Q: What chemical problem does this site on the dynein light chain from Ascaridoidea pose?

A: Its helices mix greasy side chains with acids and bases, so an antibody Fv must cover nonpolar surface without stranding charges. The binding effects described here come from predicted structures, and neither structures nor outcomes are measured.

Q: The target is: MAFTKQTAVTLKSVDMAYERAMVAEAVAKNQILLEDSNEATIARAIKRRFDDLYGPSWQCVVGKSFGCYVTHQLNQFTHFYIGDYAVLLYKSV

The starting Fv is: VH: EVQLQQSGPELVKPGASVKMSCKASGYTYTDIFMNWVKQSHGKSLEWIGRIYVALDSTFYNQKFKGKATLTVDKSSRTAHMELRSLTSADSALYFCVREDLKKDDVMAYWGQGTTVTVSS VL: DILLTQSPAILSVSPGERVSFSCRASQSVSNYLHWYQQRTNGSPRLVIKYATTLASGIPSRFSGSGSGTDFTLSINSVESEDIADYYCQQSSRSPSTFGGGTKLEIK

The predicted pose of the binder on its target:
Amino acid sequence: MAFTKQTAVTLKSVDMAYERAMVAEAVAKNQILLEDSNEATIARAIKRRFDDLYGPSWQCVVGKSFGCYVTHQLNQFTHFYIGDYAVLLYKSV
Amino acid sequence: EVQLQQSGPELVKPGASVKMSCKASGYTYTDIFMNWVKQSHGKSLEWIGRIYVALDSTFYNQKFKGKATLTVDKSSRTAHMELRSLTSADSALYFCVREDLKKDDVMAYWGQGTTVTVSS
Amino acid sequence: DILLTQSPAILSVSPGERVSFSCRASQSVSNYLHWYQQRTNGSPRLVIKYATTLASGIPSRFSGSGSGTDFTLSINSVESEDIADYYCQQSSRSPSTFGGGTKLEIK
């Protein structure tokens, strides 16, 4: 039911130009609204869009609850919540 | 080369709505933000919002939520902004601004602006 | 919202002089600070992106410096074509915001 899918965004930690982070939010929202979405399909869509737009080596993790500590390139990291999902997106070194 | 052509000046009455257009020349129109900026009386610039054309995803400055509505027609490469419930505070010069995501993460390509004058 | 304060409101200099424009942010914007030139009756034109990077087609007499909260745009030898209003803009936090501008005049 579309009404029960939540897409409100809360930023957890951001080292990224806000325009670029908005792309990640847009892709995540677009994917969450699909009937057959799950953590893996959302992560794949974000990673692929970022690789296409900004070059290779983006990594994306989507889940309900997880700890993370990663090494990333300067200005190429975002960690946010959207609906019930946590999203980690970064470009590895 | 990218050029943005905005629709002509608007003279409107308080309470009315106006819808202005911004047409892009050139060829790439999907991996961009199209932004809108208000310039009041040749001075202050205010970011109204943007649309990510590829996904029809809109982002608004909270100040302009309920005032502005951003849309895009991909087939004609035309972005639109509608302003509703106009007052004299809405009299301004409105720019569309293209931001190319693959090349430049900033607002580099500005239209010529559309003047809106709200008078009773 | 992040407030950007530009000073002075007007800079008046002779041709060939060096001029500097100041922009101060109410909180850190890292290097997400951009500079625009707007000539009379014209549209804004990007001059500097990300605090220090010269935009395409902009003469090398323009330069940018700073990070965090204090930023400077400089023209090392002002020419008559540089008469314009100059604005800073931050893209660190939504909503993006602009400074109030500094007008450059030539004596």
């Amino acid at each position: 039911m579309a009404f029960t899918k939540q897409t409100a965004v809360t930023l957890k930690s951001v080292d990224m130009a806000y325009e670029r982070a908005m792309v990640a939010e847009a892709v995540a929202k677009n994917q969450i609204l699909l009937e057959d979405s799950n953590e893996a399909t959302i992560a794949r869509a974000i990673k692929r869009r970022f690789d296409d737009l900004y070059g290779p080596s983006w990594q994306c993790v989507v889940g309900k609850s997880f700890g993370c500590y990663v090494t990333h390139q300067l200005n190429q990291f975002t960690h946010f919540y959207i609906g019930d999902y946590a999203v980690l997106l970064y470009k590895s070194v | 080369e990218v050029q943005l052509q905005q629709s002509g000046p608007e003279l409107v009455k308080p309470g009315a709505s106006v819808k202005m257009s911004c047409k892009a020349s050139g060829y790439t129109y999907t991996d961009i933000f199209m932004n809108w900026v208000k310039q009041s009386h040749g001075k202050s610039l205010e970011w109204i919002g943007r649309i990510y054309v590829a996904l029809d995803s809109t982002f608004y400055n909270q100040k302009f939520k309920g005032k502005a509505t951003l849309t895009v027609d991909k087939s004609s490469r035309t972005a639109h902004m509608e302003l509703r419930s106009l007052t004299s505070a809405d009299s301004a010069l409105y720019f569309c601004v293209r931001e190319d995501l693959k090349k430049d993460d900033v607002m580099a390509y500005w239209g010529q602006g559309t003047t809106v004058t709200v008078s009773s | 919202d992040i407030l950007l304060t530009q000073s002075p409101a007007i800079l008046s200099v002779s041709p060939g002089e060096r001029v500097s424009f100041s922009c101060r942010a109410s909180q850190s914007v890292s290097n997400y600070l951009h500079w625009y030139q707007q000539r009379t009756n014209g549209s804004p034109r990007l001059v500097i992106k990300y605090a220090t990077t010269l935009a395409s087609g902009i003469p090398s007499r323009f330069s940018g410096s700073g990070s965090g909260t204090d930023f400077t745009l400089s023209i090392n030898s002002v020419e008559s074509e540089d008469i314009a209003d100059y604005y800073c803009q931050q893209s660190s936090r939504s909503p993006s915001t602009f400074g109030g501008g500094t007008k450059l005049e030539i004596k």

How are residues named?

A: Numbering is sequential along each chain. Binder residues are marked heavy or light, and unmarked residues are the target's.

Q: The first mutant has heavy Asp31Glu and light Ser91Asp. The aspartate touches Leu53 near the like-charged Asp52, and the serine pairs backbones with Tyr18. Which way would binding move?

A: Probably nowhere. Heavy Glu31 gains a salt bridge to Arg49, but light Asp91 sits near Glu19, which loses its bridge to heavy Arg50. These effects may cancel.

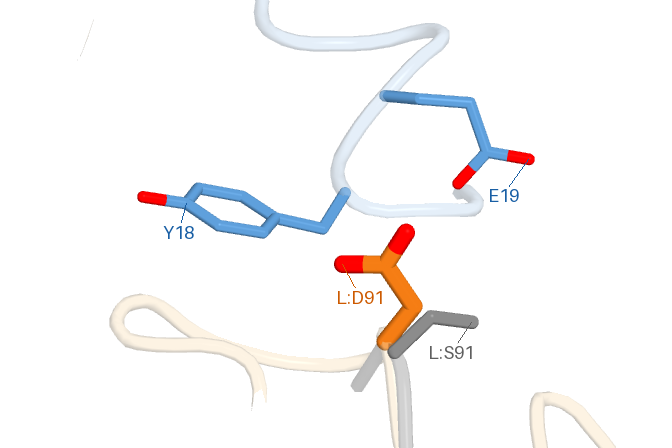
Light Ser91Asp beside Tyr18 and Glu19, with the old side chain gray, the new one orange and target residues blue. Throughout, dashed lines are the polar contacts of just the one model drawn; the text counts only contacts that most of the models share.

Q: What is the verdict on heavy Ser57Pro, Phe59Tyr and Asp105Thr? The serine grazes Ala26, the phenylalanine rests on Met22, and the aspartate has no lasting contact.

A: A predicted hindrance. Heavy Pro57 meets Ala26 and heavy Tyr59 hydrogen-bonds to the Met22 backbone, but CDR-H3 loses packing against Asp52 and Leu53, perhaps the greater cost.

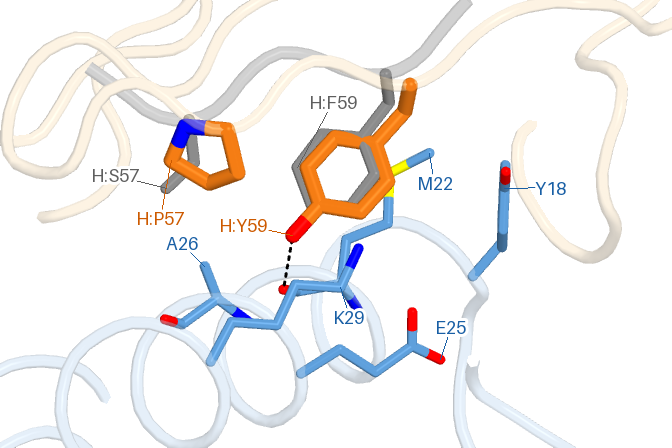
Heavy Phe59Tyr and Ser57Pro near Met22, Ala26 and Lys29.

Q: Heavy Lys102 bridges to Asp52 and touches Leu53. Does heavy Lys102Arg, with light Ser91Asp at the Tyr18 backbone contact, make the binder stick better?

A: No, predicted binding stays roughly level. The arginine adds a bond to the Asp52 backbone, possibly offset by Glu19 again facing light Asp91 and losing heavy Arg50.

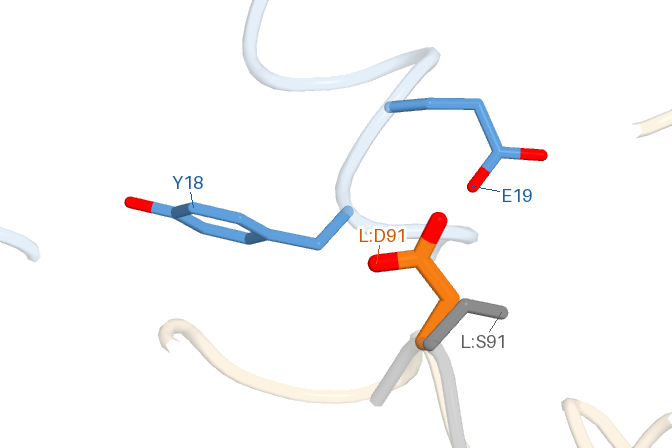
Light Ser91Asp with Tyr18 and Glu19.

Q: Are heavy Phe59Leu, on Met22, and light Asn31Tyr, at the fringe of Asn75, deleterious?

A: Yes, in the model. The leucine reaches Tyr18 and Met22, and the tyrosine bonds to Asn75, but heavy Leu101 leaves Val23. Losing that contact or the aromatic ring may outweigh the gains.

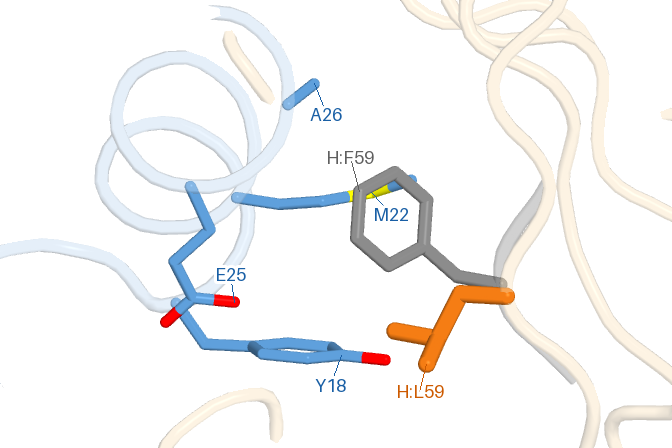
Heavy Phe59Leu near Tyr18, Met22 and Ala26.

Q: Suppose the best design so far acquires heavy Leu101Ile, light Ser30Gly and light Thr52Asn. Only the leucine has steady contacts, with Val23 and Leu53. Where does binding go?

A: Downward, most likely. The isoleucine keeps Leu53 but trades Val23 for Tyr54. Branching nearer the backbone may fit poorly, though the light replacements could contribute.

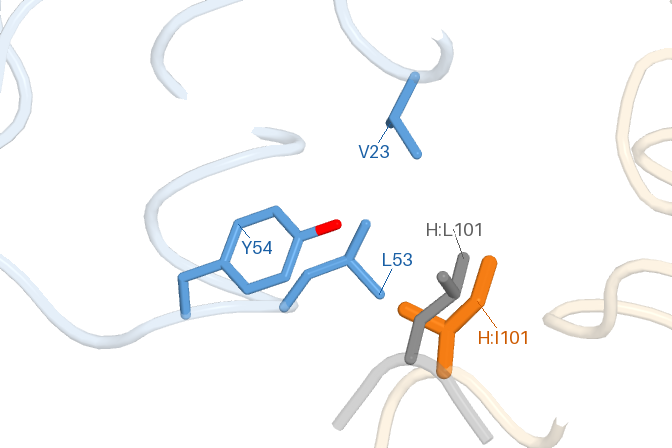
Heavy Leu101Ile among Val23, Leu53 and Tyr54.

Q: Heavy Glu99 presses against the like-charged Glu19, while light Ser91 and Ser94 contact Tyr18. Do heavy Glu99Arg, light Ser91Asp and light Ser94Val help or hinder?

A: They are predicted to help, and all carry forward. Heavy Arg99 takes over the Glu19 salt bridge from heavy Arg50, and light Val94 covers Tyr18 and Met22. Turning repulsion into attraction and burying more nonpolar surface plausibly pay, even with light Asp91 near Glu19.

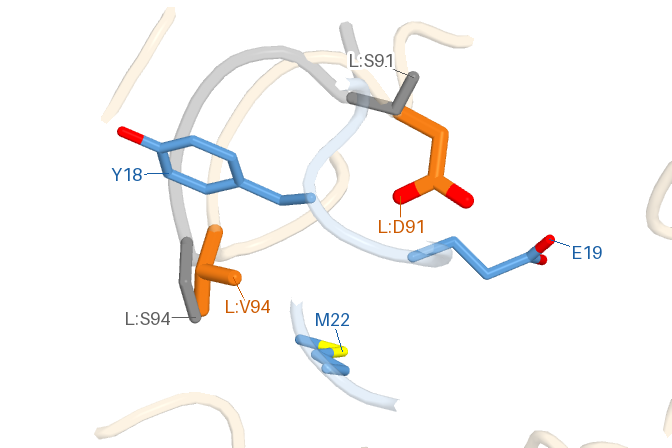
Light Ser91Asp and Ser94Val beside Tyr18, Glu19 and Met22.

Q: Do heavy Ser57Val, Lys102Arg and Met107Lys improve on that? The serine now lies against Ala26, the lysine contacts Asp52 and Leu53, and the methionine has no steady partner.

A: Yes, predicted binding improves, making this the best design so far. Heavy Val57 spans Ala26 and Lys29, heavy Arg102 keeps the lysine's partners, and heavy Lys107 makes no lasting contact. Heavy Phe33 gains Met22 and heavy Leu101 regains Val23, suggesting a snugger fit overall.

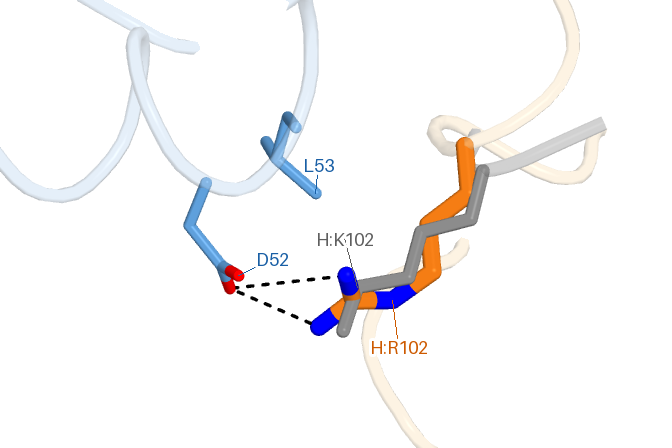
Heavy Lys102Arg with Asp52 and Leu53.

Q: Heavy Asp104 now bridges to Arg20. Light Tyr32 hydrogen-bonds to Asp15, Asn75 and the Met16 backbone, and light Asp91 to the Tyr18 and Glu19 backbone. Are heavy Asp104Arg, light Tyr32Phe and light Asp91Ile harmful?

A: Yes, the prediction worsens. Both light positions retain packing, but the Arg20 bridge, the tyrosine's bonds and the bond to Glu19 vanish. Nonpolar contact apparently cannot replace these polar links.

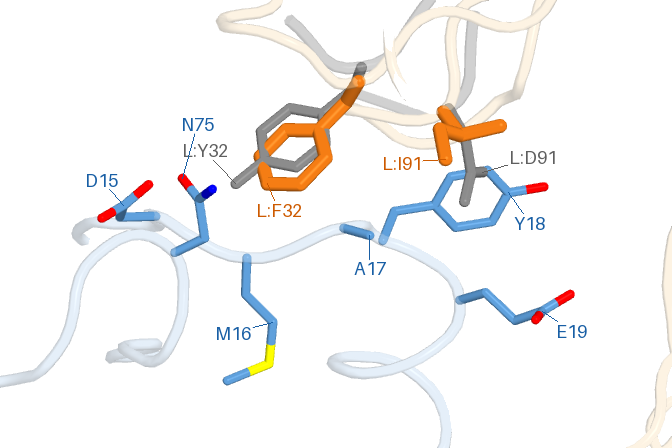
Light Tyr32Phe and Asp91Ile near Asp15, Met16, Tyr18, Glu19 and Asn75.

Q: Which way would binding move with heavy Arg99Asp, light Tyr32Gln and light Val94Ser? The arginine pairs with Glu19, the tyrosine covers Met16, Ala17 and Asn75, and the valine covers Tyr18 and Met22.

A: Probably downward. Heavy Asp99 puts an acid beside Glu19, light Gln32 holds only the Tyr18 backbone, and light Ser94 just brushes Tyr18. Repulsion and lost packing likely outweigh a new bridge from heavy Lys107 to Glu19.

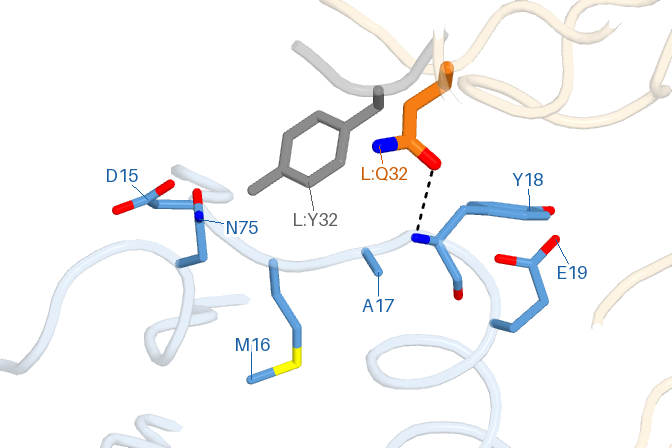
Light Tyr32Gln near Met16, Ala17, Tyr18 and Asn75.

Q: Heavy Phe33 lies across Glu19, Met22 and Val23, and heavy Arg99 bridges to Glu19. What is the verdict on heavy Phe33Tyr with Arg99Gly?

A: A large predicted hindrance. The tyrosine hydrogen-bonds to Glu19 but gives up Met22 and Val23, and the glycine holds nothing. Although heavy Arg50 resumes bridging to Glu19, the central packing seems to suffer.

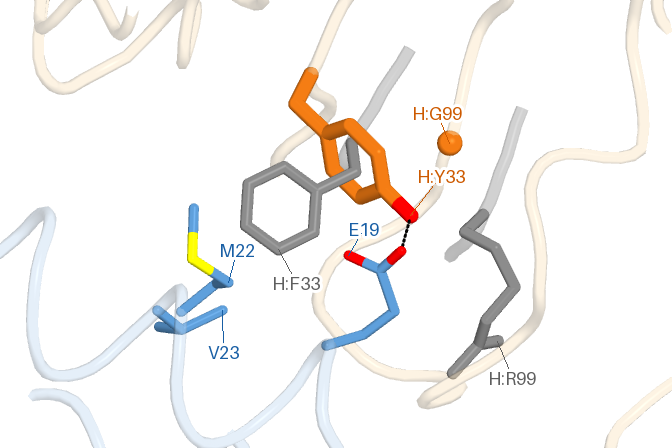
Heavy Phe33Tyr and Arg99Gly facing Glu19, Met22 and Val23.

Q: Heavy Tyr52 covers Val23 and Ala26 and bonds to Arg49, while heavy Arg99 and Arg102 pair with Glu19 and Asp52. Do heavy Tyr52Phe, Arg99Gln and Arg102Gly strengthen binding?

A: No, they are expected to weaken it. The phenylalanine and glutamine still pack, but the Arg49 bond and both salt bridges go. The combined polar loss is the likely cause.

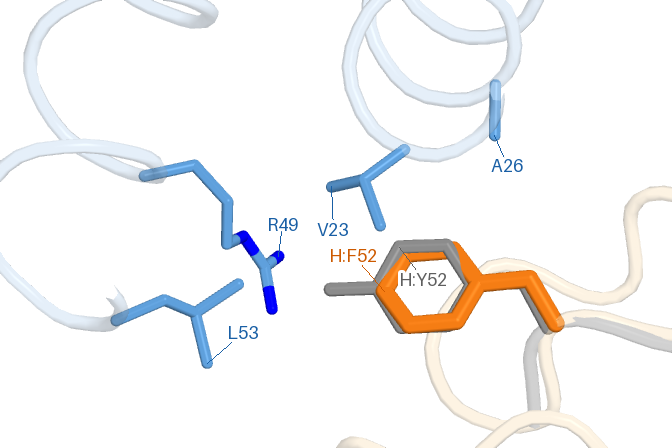
Heavy Tyr52Phe near Val23, Ala26 and Arg49.

Q: Are heavy Tyr52Trp, light Tyr32Arg and light Tyr50Thr deleterious? The first tyrosine bonds to Arg49, the second to Asp15, Met16 and Asn75, and the third skims Ala17.

A: Yes, severely so in the model. The tryptophan adds packing against Val27 and Arg49 but loses the hydrogen bond, the arginine keeps only Ala17, and the threonine has no steady contact. Two hydrogen-bonding rings are probably hard to replace.

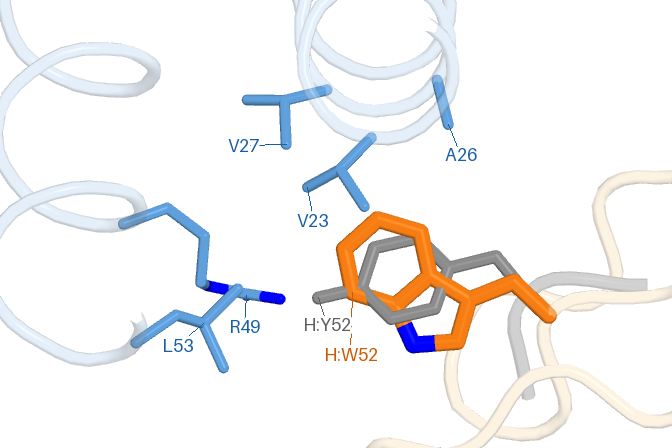
Heavy Tyr52Trp among Val23, Ala26, Val27 and Arg49.

Q: Light Val94 rests on Tyr18 and Met22, and light Ser96 has no lasting contact. Where would light Val94Ile and Ser96Pro take binding?

A: Upward, most likely, and both are kept. The contacts do not explain it, since the partners stay the same. Isoleucine may fill the space better, or proline may stiffen CDR-L3.

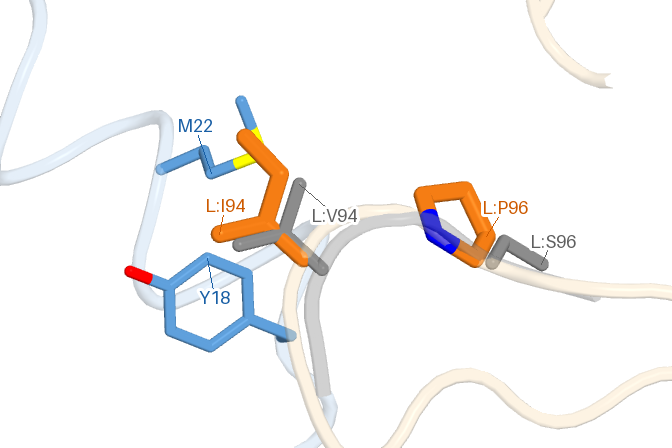
Light Val94Ile and Ser96Pro near Tyr18 and Met22.

Q: Heavy Phe59 now covers Met22, Glu25 and Ala26, and light Asp91 grips the Tyr18 and Glu19 backbone. Do heavy Phe59Ser and light Asp91Asn help, hinder or neither?

A: The model says they hinder. The serine loses the ring's contacts, and the asparagine merely leans on Tyr18. Both losses could matter; a carboxylate may accept bonds from backbone NH groups better than an amide does.

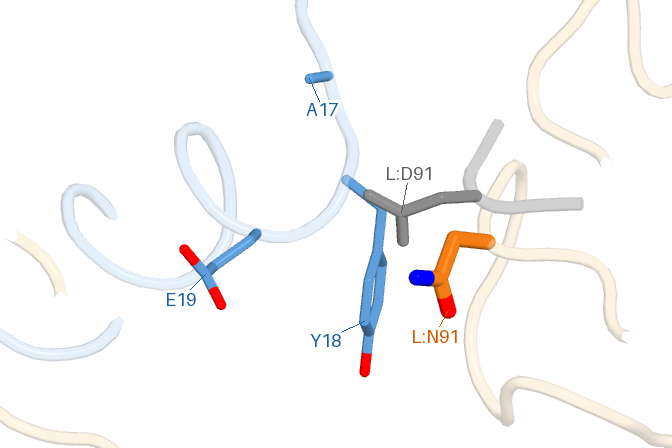
Light Asp91Asn beside Ala17, Tyr18 and Glu19.

Q: Heavy Thr58 grazes Lys29, and heavy Leu101 sits against Glu19, Val23 and Leu53. Do heavy Thr58Ala and Leu101Ser make the binder stick better?

A: No, predicted binding is far worse. New backbone hydrogen bonds reach Lys29 and Tyr54, but the leucine's packing disappears. A small polar residue probably leaves this greasy patch unfilled.

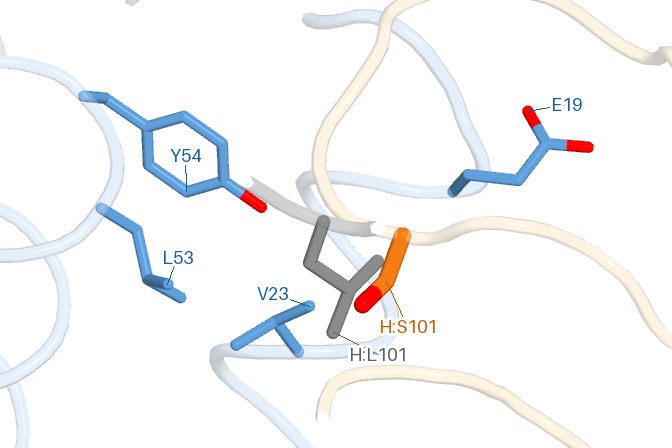
Heavy Leu101Ser near Glu19, Val23, Leu53 and Tyr54.

Q: Are heavy Phe33Asn, heavy Arg99Asp and light Ile94Tyr harmful? The phenylalanine covers Glu19, Met22 and Val23, the arginine pairs with Glu19, and the isoleucine touches Tyr18 and Met22.

A: Yes, greatly, by prediction. No reliable binding arrangement emerges, so new contacts are unknown. Lost packing, repulsion from Glu19 and crowding are all possible causes.

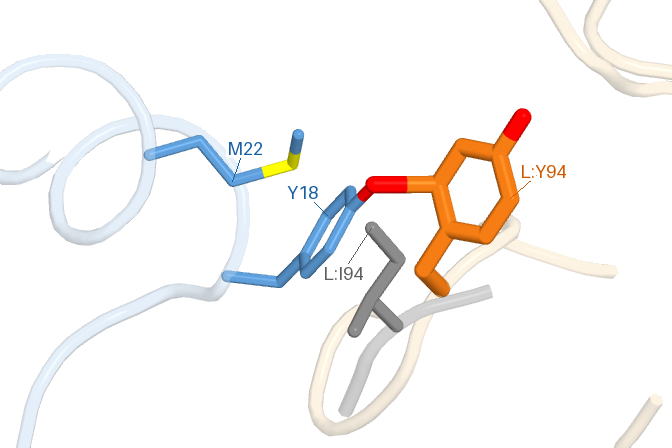
Light Ile94Tyr with Tyr18 and Met22.

Q: Which way would heavy Tyr52Asn, heavy Leu55Ser and light Asp91Glu move binding? The tyrosine touches Val23, Ala26 and Arg49, the leucine Ala26, Val27 and Asn30, and the aspartate Tyr18 and Glu19.

A: Sharply downward, most likely. The model cannot place this mutant with confidence. Shrinking two CDR-H2 side chains may uncover the helix, and the longer acid may overshoot the backbone.

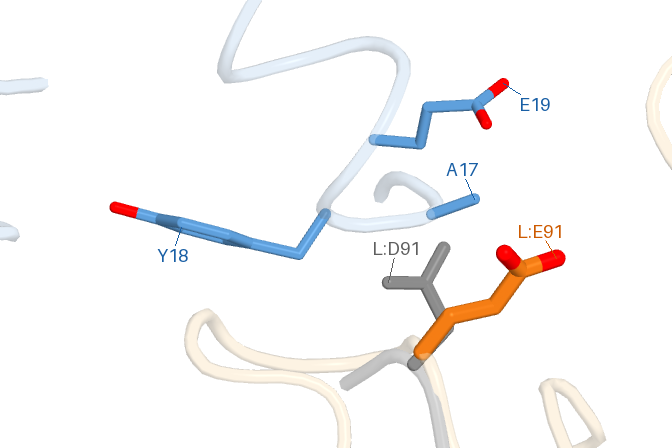
Light Asp91Glu, laid onto the earlier design's pose, near Ala17, Tyr18 and Glu19.

Q: What is the verdict on heavy Leu55Phe, Thr58Ile and Arg102Gly? The leucine covers Ala26, Val27 and Asn30, the threonine skims Lys29, and the arginine contacts Asp52 and Leu53.

A: Neither help nor hindrance is predicted, so they are not kept. The phenylalanine trades Ala26 for Arg49, the isoleucine makes no steady contact, and the Asp52 bridge goes. That bridge may be dispensable, or the ring may compensate.

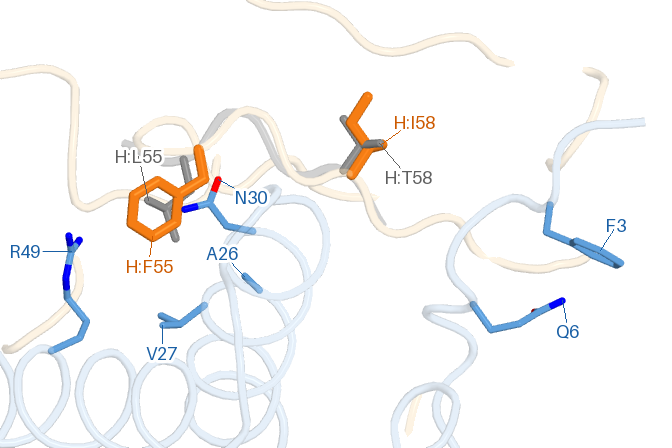
Heavy Leu55Phe and Thr58Ile near Val27, Asn30 and Arg49.

Q: Which design is best overall?

A: The one with heavy Ser57Val, Glu99Arg, Lys102Arg and Met107Lys, and light Ser91Asp, Ser94Ile and Ser96Pro. It has a confidently modelled interface and is predicted to bind far better than the start.

Its sequence is: VH: EVQLQQSGPELVKPGASVKMSCKASGYTYTDIFMNWVKQSHGKSLEWIGRIYVALDVTFYNQKFKGKATLTVDKSSRTAHMELRSLTSADSALYFCVRRDLRKDDVKAYWGQGTTVTVSS VL: DILLTQSPAILSVSPGERVSFSCRASQSVSNYLHWYQQRTNGSPRLVIKYATTLASGIPSRFSGSGSGTDFTLSINSVESEDIADYYCQQDSRIPPTFGGGTKLEIK

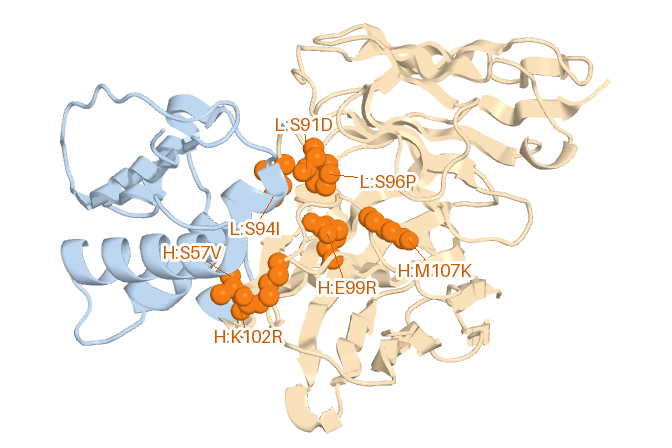
The whole final complex, with the target pale blue, the binder pale orange and side chains that differ from the start as orange spheres.

Q: What does this target want from a binder?

A: The predictions favor nonpolar cover over Tyr18, Met22, Val23, Ala26, Val27 and Leu53: phenylalanine at heavy 33 and 59, leucine at heavy 101, valine at heavy 57, a large hydrophobe at heavy 55 and isoleucine at light 94.

Around that cover, they favor heavy Arg99 against Glu19, heavy Asp104 against Arg20, light Asp91 on the Tyr18 and Glu19 backbone, and tyrosines at heavy 52 and light 32 that both pack and hydrogen-bond. The bridge from heavy 102 to Asp52 looks more negotiable.

Since the replacements come in groups, each single preference is an inference. Together, the predictions argue against an acid at heavy 99, removing those tyrosine hydroxyls, and trading large nonpolar side chains for small polar ones, even when a new hydrogen bond appears.